# Side-chain edits in a minibinder against a Streptomyces anti-sigma factor antagonist

The target is an anti-sigma factor antagonist from Streptomyces, or possibly one domain of it.

Target sequence: MPDGLEATVTHGAAQDAFVVRVGGDIDYETSSQLEEALDLAQRVGSARTVVDLSGTAFADSSILHVLLEAQRAHRASGTLMVVCGPFSDIVRRLFDVTGTEGFFVLADSVQEALELPDTASER

Starting binder sequence: SEERGEKLRAALGLDAKEKDPEKLKRHVRQKVAAFRKVGGEEDTRPMLENILAVAKEEDAALAAIIEEILAQ

Co-folded model of the target and the binder:
Amino acid sequence: MPDGLEATVTHGAAQDAFVVRVGGDIDYETSSQLEEALDLAQRVGSARTVVDLSGTAFADSSILHVLLEAQRAHRASGTLMVVCGPFSDIVRRLFDVTGTEGFFVLADSVQEALELPDTASER
Amino acid sequence: SEERGEKLRAALGLDAKEKDPEKLKRHVRQKVAAFRKVGGEEDTRPMLENILAVAKEEDAALAAIIEEILAQ
Repeated sequence: MPDGLEATVTHGAAQDAFVVRVGGDIDYETSSQLEEALDLAQRVGSARTVVDLSGTAFADSSILHVLLEAQRAHRASGTLMVVCGPFSDIVRRLFDVTGTEGFFVLADSVQEALELPDTASER
Repeated sequence: SEERGEKLRAALGLDAKEKDPEKLKRHVRQKVAAFRKVGGEEDTRPMLENILAVAKEEDAALAAIIEEILAQ
């Protein structure tokens, strides 16, 4: 079991999904593990990737590098990536200060992320 | 305020209590270089502009560094 990072592939009601749950505080080591999980999501070829940050009380700008790279890769391949909460105040502050909230498709839960239409990626 | 500046630095993954201006500048430039590698100038410049707007009110030292980077 990965320490503070869990990568799974699930089959949602609408399509095949790759769910990455992040537990614990995100730092450079956890960000590297997340990057590896998101690279795997691209190789598996699931129709959707969900990054669940609800277990994370603290994050810093390291996560943005990983998420922006993954968002770009998912857009290039035409697959939806959803980043979901509930988000901590610190994670919300990071998105707000950097102005990056609009770069991502966001949801308030994994269930909500799995239920989004595939066209959400075209934002 | 000093507390707001420390929280801003923490949210950005910077040392909240760094007092050496050259060390702070180096760390900010490292973070910016990493963003440019992934998102290019197209993503990085708007992000820096948003951060600068906040830093002007919360962290004058950080604001000065970001202004210098944006001027180049």

All structures and binding effects here are computed predictions, and experiments might show something different.

## Ala10Lys/Gly13Ala

The starting binder serves as the first working design. Its Ala10, in helix 1, grazes target Phe58 and Asp60, while its loop residue Gly13 grazes target Asp60 and Ser61. With both enlarged, predicted affinity falls. The variant cannot be placed reliably on the target, so no contacts explain the loss, and neither edit is kept.

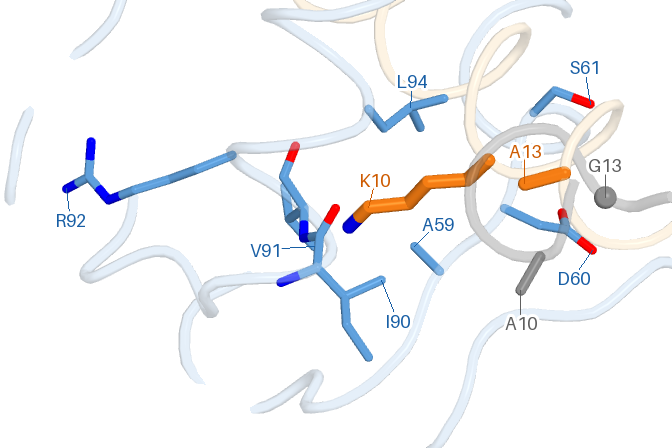
Ala10Lys/Gly13Ala laid onto the working design's pose, with old side chains in gray, new ones in orange, and target residues, including Asp60 and Ser61, in blue. Each close-up shows one of several predicted models, with close polar atoms joined by dashes; the text follows the consensus of the predictions, so the two can differ.

## Glu58Tyr

Tyrosine replaces binder Glu58, a helix 3 residue that forms a salt bridge with target Arg93. The modelled interface deteriorates, and no dependable binding arrangement emerges. Tyrosine lacks the negative charge that complements arginine, which probably accounts for the loss. Glu58 stays.

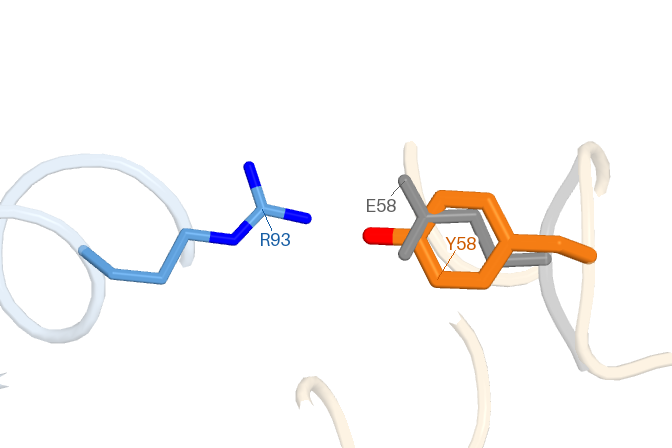
Glu58Tyr overlaid on the working design's pose beside target Arg93.

## Met47Gln

Binder Met47, in helix 3, rests against target Thr98 and Thr100. When it becomes glutamine, predicted affinity falls and the binder's placement turns uncertain. Glutamine is similar in length, but its amide is costly to bury without hydrogen-bond partners, so the site appears to prefer methionine's nonpolar thioether. The edit is dropped.

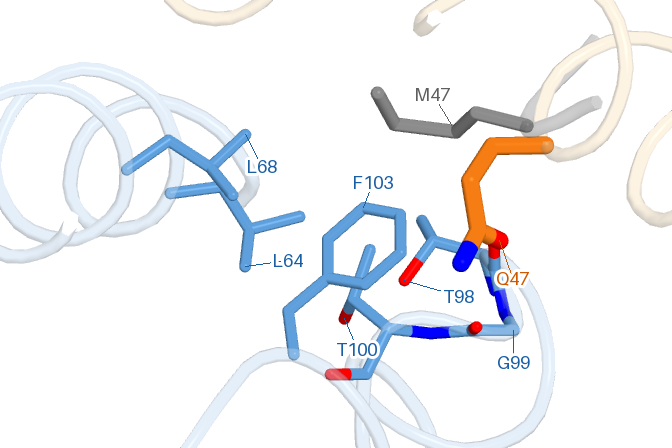
Met47Gln on the working design's pose, near target Leu64, Leu68, Thr98, Thr100 and Phe103.

## Gly13Lys/Phe35Tyr

This variant puts lysine at binder Gly13, beside target Asp60 and Ser61, and adds a hydroxyl to binder Phe35, whose ring extends from helix 2 to target Leu64 and His65. The modelled interface deteriorates, leaving no trustworthy complex. A buried hydroxyl or a long, charged loop residue could be responsible, and both edits are discarded.

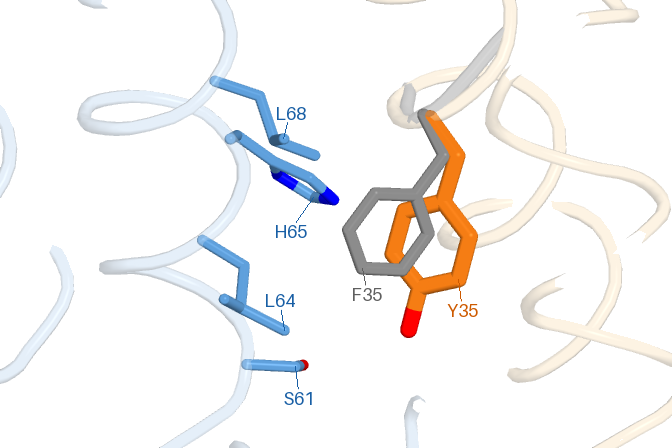
Phe35Tyr superimposed on the working design's pose, with target Ser61, Leu64, His65 and Leu68.

## Ala34His/Met47Ser

Histidine replaces binder Ala34, which brushes target His65 from helix 2, and serine replaces binder Met47 against target Thr98 and Thr100. Predicted affinity falls, and the bound arrangement is unresolved. Serine would give up most of methionine's nonpolar reach, although the bulkier histidine may also contribute. The working design is unchanged.

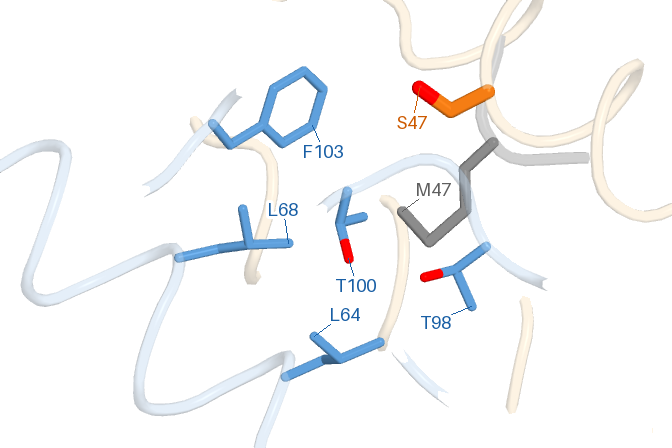
Met47Ser laid onto the working design's pose, near target Thr98, Thr100 and Phe103.

## Val38His/Ile51Trp

Two branched binder residues become aromatic. Val38, in helix 2, touches target Leu68 and Glu69, and its backbone hydrogen-bonds to target Arg72; Ile51, in helix 3, lies against target Val97 and Thr98. The modelled interface deteriorates, with no reliable placement. Either ring might be too bulky for its site, and the pair is set aside.

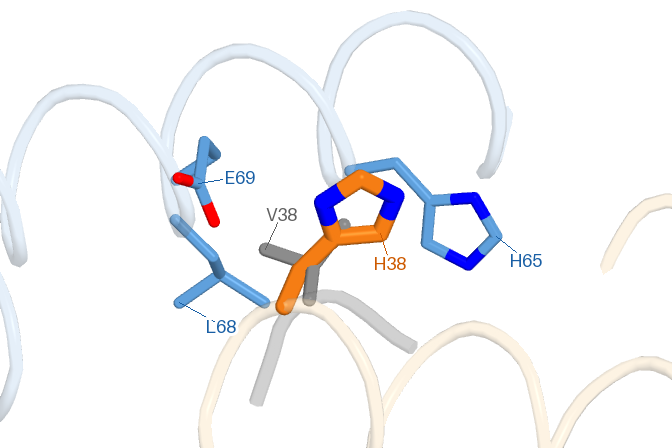
Val38His with target His65, Leu68 and Glu69.

## Ala10Leu/Leu12Phe

Both edits add hydrophobic bulk to binder helix 1, where Ala10 skims target Phe58 and Asp60 and the Leu12 backbone hydrogen-bonds to target Ser61. Predicted affinity falls, so neither is retained. The complex is too uncertain to interpret, though a ring at position 12 might disturb that backbone bond.

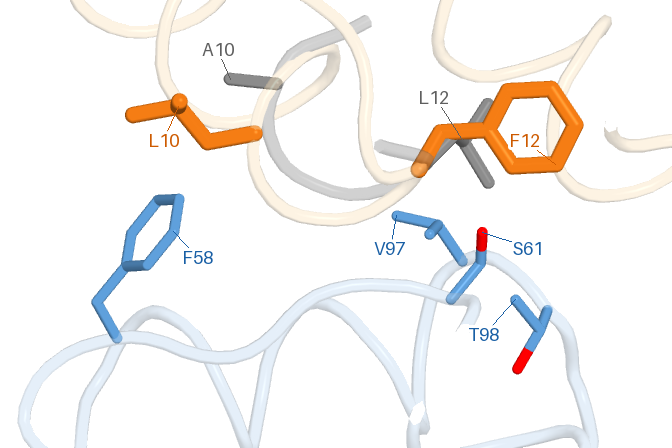
Ala10Leu/Leu12Phe with target Phe58, Ser61, Val97 and Thr98.

## Ala10Lys

Lysine now replaces binder Ala10 alone, at its glancing contact with target Phe58 and Asp60. Predicted affinity is essentially unchanged. The lysine leans on target Phe58 without evident benefit and is not kept. Its tolerance suggests that the loss with Ala10Lys/Gly13Ala comes from Gly13Ala or from the combination.

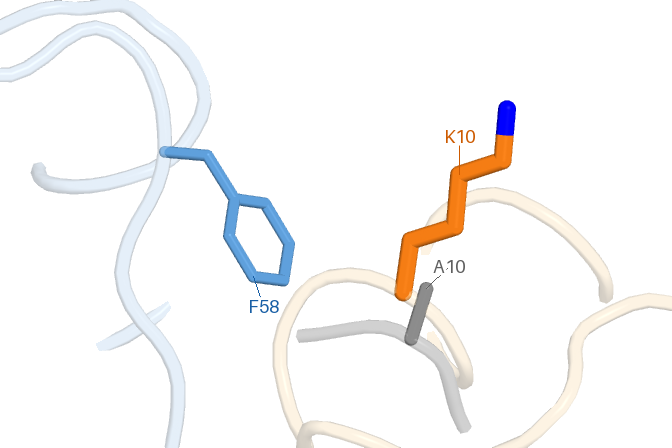
Ala10Lys beside target Phe58.

## Asp43Leu/Ala61Asp

Leucine replaces binder Asp43, which sits in helix 3 against target Phe103, and aspartate replaces binder Ala61, a helix 4 residue with no lasting target contact. Predicted affinity rises sharply, and both edits enter the working design.

Leu43 keeps the contact with target Phe103 and also reaches target Leu68, while Asp61 remains off the interface. Exchanging a carboxylate for a hydrocarbon beside two hydrophobic residues probably improves packing and avoids the cost of stripping water from a charge. The contacts therefore point toward Asp43Leu, but neither edit is tested alone.

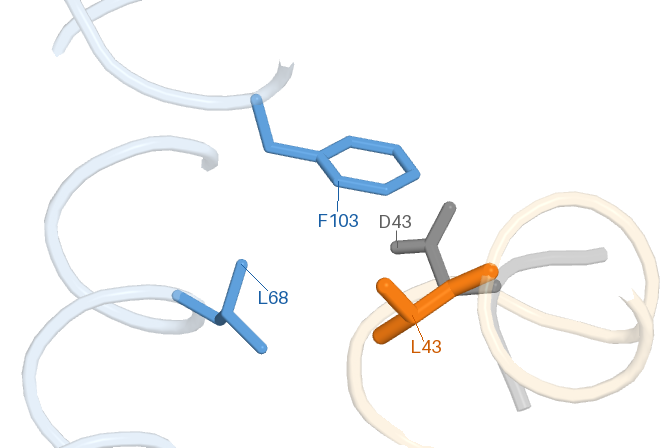
Asp43Leu with target Leu68 and Phe103.

## Leu12Val/Met47Ile

Beta-branched residues replace binder Leu12, whose backbone bonds to target Ser61, and binder Met47, which meets target Thr98 and Thr100. The modelled interface deteriorates severely, and the pair is rejected. Both new residues keep those contacts, but binder Ala11 loses a backbone-to-backbone hydrogen bond with target Ser61. Branching close to the main chain suits helices poorly, so either edit may shift the backbone enough to break this bond.

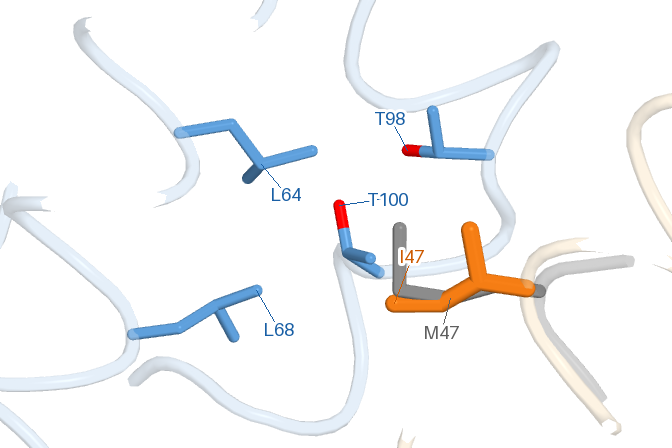
Met47Ile among target Leu64, Leu68, Thr98 and Thr100.

## Gly39Leu

Binder Gly39, in helix 2, has no persistent contact with the target. With leucine in its place, predicted affinity falls steeply. Leu39 reaches target Leu68, but binder Leu43 loses its own contact there. The added side chain seems to displace a better-fitting one, so glycine remains.

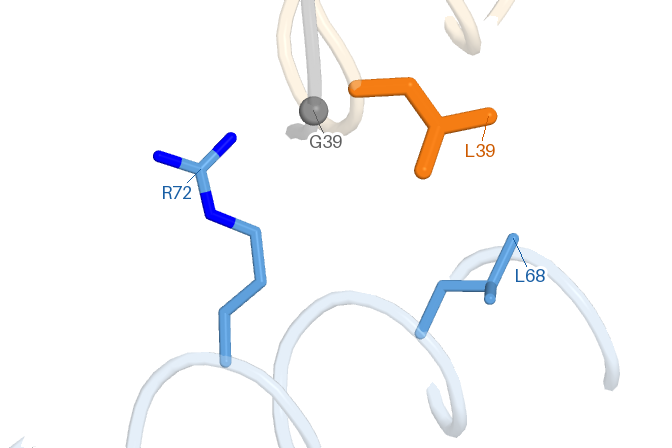
Gly39Leu near target Leu68 and Arg72.

## Ala34Leu/Phe35Asn

In the working design, the Ala34 backbone hydrogen-bonds to target His65, and Phe35 nestles among target Ser61, Leu64, His65 and Leu68. Changing them to leucine and asparagine makes the modelled interface deteriorate greatly, with no credible bound arrangement. A small amide is unlikely to fill the ring's space, although Leu34 may share responsibility. Neither edit is kept.

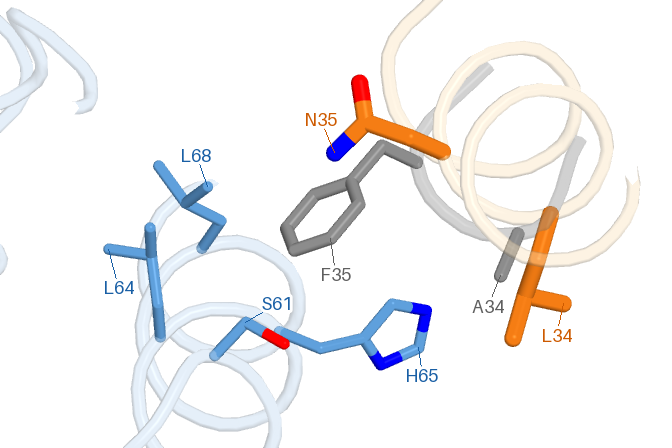
Ala34Leu/Phe35Asn overlaid on the working design's pose, with target Ser61, Leu64, His65 and Leu68.

## Gly13Ser/Ala34Gln

Polar residues replace binder Gly13, at the fringe of target Asp60 and Ser61, and binder Ala34, with its backbone bond to target His65. Predicted affinity holds about level, and the working design stands. Gln34 preserves the backbone bond, while Ser13 hydrogen-bonds to target Asp60 and Ser61 and to the backbone of target Ser61 and Ser62. These new bonds may merely replace bonds to water, or the two edits may offset each other.

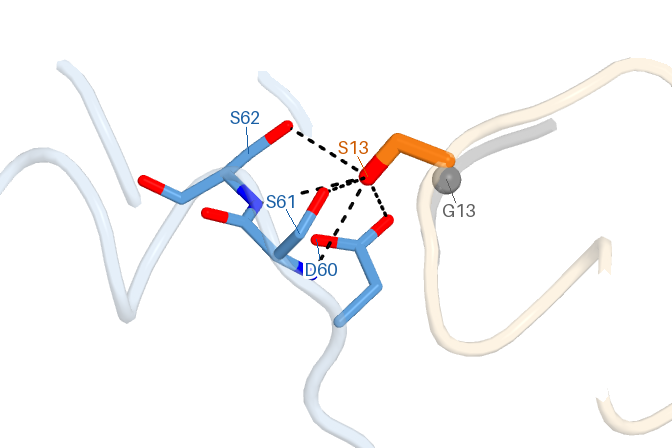
Gly13Ser with target Asp60, Ser61 and Ser62.

## Ala11Leu

Binder Ala11, in helix 1, shares a main-chain hydrogen bond with target Ser61. When it becomes leucine, the modelled interface improves, and the edit joins the working design. Leu11 retains the bond and settles against target Arg93, Leu94 and Val97. The gain probably comes from covering nonpolar surface beyond alanine's reach while leaving the backbone in place.

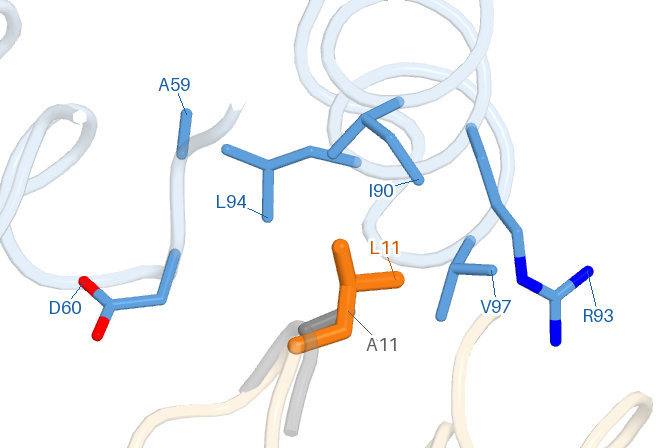
Ala11Leu among target residues including Ile90, Arg93, Leu94 and Val97.

## Ile51Phe

Phenylalanine replaces binder Ile51, which fits against target Val97 and Thr98 and forms a backbone-to-backbone bond with that valine. Predicted affinity falls. The bond survives, but the packing disappears, and new hydrogen bonds from binder Asn50 to the backbone of target Asp96 and Val97 do not compensate. A flat ring apparently fits this surface less well than isoleucine, which stays.

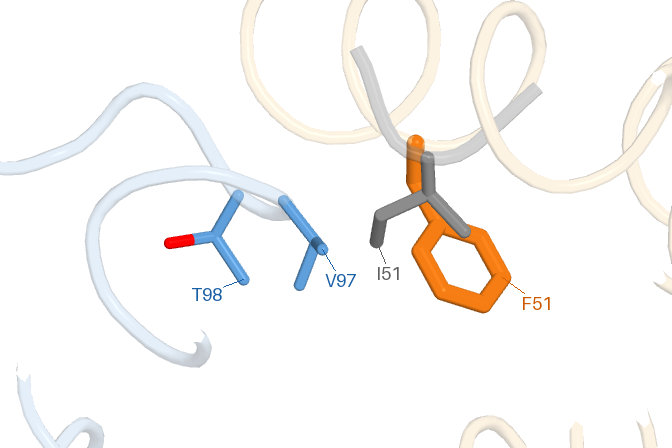
Ile51Phe beside target Val97 and Thr98.

## Phe35His/Pro46Gln

Histidine takes the place of binder Phe35 among target Ser61, Leu64, His65 and Leu68, and glutamine replaces binder Pro46, which grazes target Thr98 from helix 3. The modelled interface deteriorates, so both are dropped. Gln46 remains peripheral. His35 touches and hydrogen-bonds to target His65 but gives up the ring's other partners, and binder Val38 loses target Leu68. The polar bond seems a poor trade for broad hydrophobic contact, though an effect of removing proline cannot be excluded.

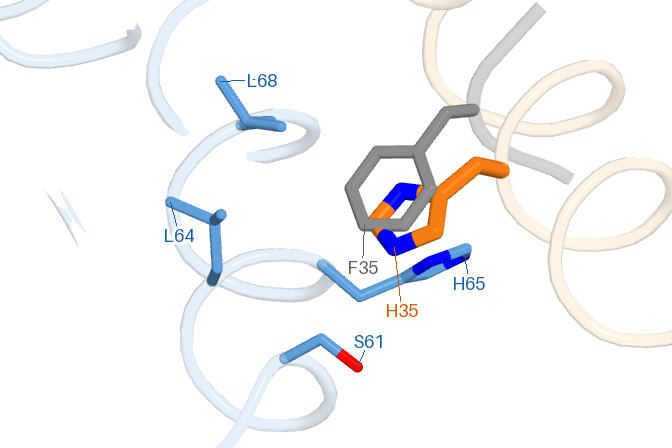
Phe35His with target Ser61, Leu64, His65 and Leu68.

## Val38Ala/Met47Leu

This variant shortens two binder side chains: Val38, which contacts target His65, Leu68 and Glu69, and Met47, which spans target Thr98 and Thr100. Predicted affinity falls. Ala38 gains a backbone bond to target Arg72 but no longer reaches target Leu68, and Leu47 loses target Thr100. Either gap in packing could explain the decline, and neither edit is carried forward.

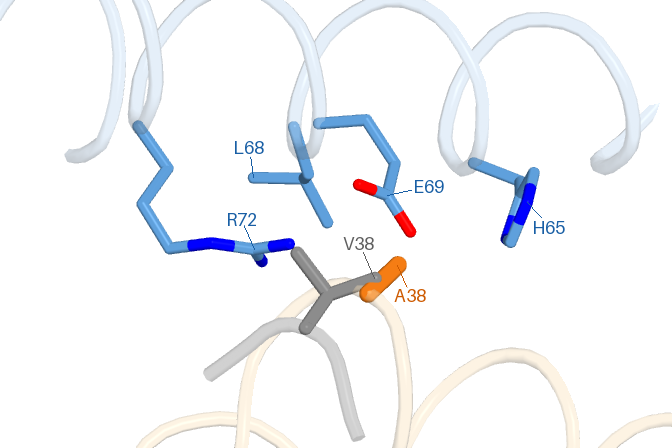
Val38Ala with target His65, Leu68, Glu69 and Arg72.

## Lys37Glu

This edit reverses the charge of binder Lys37, in helix 2, whose backbone hydrogen-bonds to target Arg72. The modelled interface is about as good as before. Glu37 makes the same bond, and a main-chain contact presumably depends little on side-chain charge. The working design keeps lysine.

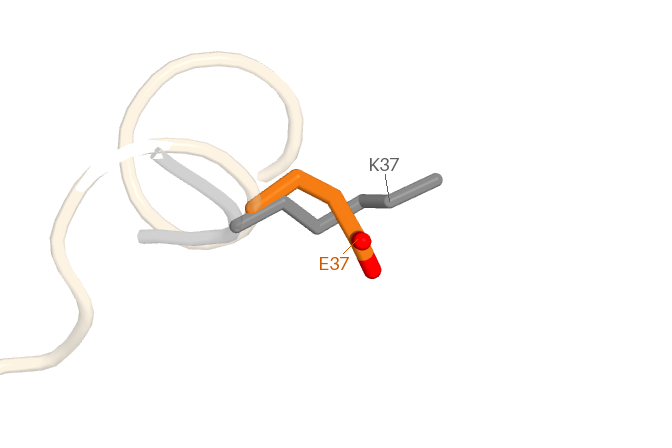
Lys37Glu, with no target residue near enough to be drawn.

## Leu8Met/Ile51Asp

Methionine replaces binder Leu8, which meets target Val97 from helix 1, and aspartate replaces binder Ile51 against target Val97 and Thr98. Predicted affinity falls heavily, and the binder has no well-defined position. A charge pressed against valine is a plausible cause, although the methionine's effect is not separated. Both edits are discarded.

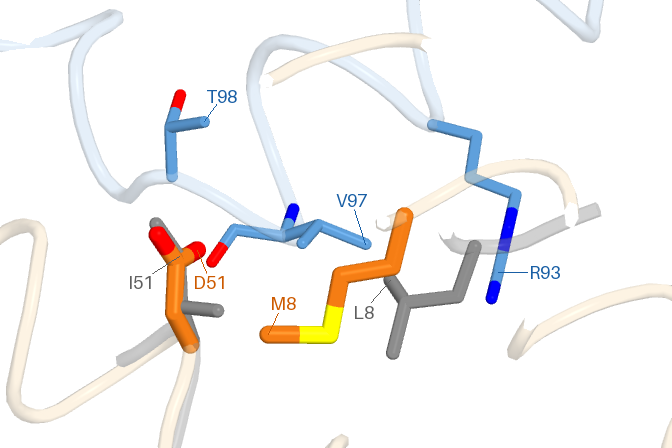
Leu8Met/Ile51Asp laid onto the working design's pose, with target Arg93, Val97 and Thr98.

## Ala11Leu/Asp43Leu/Ala61Asp and what the target favors

The best design in the series carries Ala11Leu/Asp43Leu/Ala61Asp. Its predicted affinity is far above that of the starting binder, and its interface is modelled with confidence.

Final binder sequence: SEERGEKLRALLGLDAKEKDPEKLKRHVRQKVAAFRKVGGEELTRPMLENILAVAKEEDADLAAIIEEILAQ

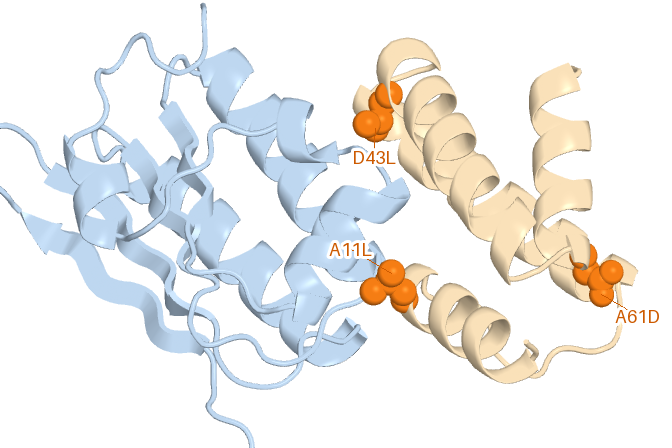
The whole final complex, with the target in pale blue, the binder in pale orange, and the side chains of Ala11Leu/Asp43Leu/Ala61Asp as orange spheres.

The predictions favor closely fitted nonpolar side chains over two neighboring target surfaces. On the first, formed by target Leu64, His65, Leu68 and Phe103, the binder does best with phenylalanine at 35, valine at 38 and leucine at 43, with glycine at 39 leaving room. On the second, from target Arg93 to Thr100, it does best with leucine at 11, methionine at 47 and isoleucine at 51, supported by its Leu8, Asn50 and Val54. Single edits back the preferences at 11, 39, 47 and 51, whereas those at 35, 38 and 43 are inferred from paired edits.

Around this core, the predictions favor a negative charge at binder position 58, opposite target Arg93. The best model also retains backbone hydrogen bonds from binder positions 11 and 12 to target Ser61, from 34 to target His65 and from 37 to target Arg72.

The same predictions discourage polar or shortened side chains in the core, aromatic rings at binder position 51, and added bulk that displaces an existing contact. Extra contacts at the rim, as at binder positions 10 and 13, bring no clear predicted gain. Both variants that raise predicted affinity extend hydrophobic contact while preserving the contacts already present.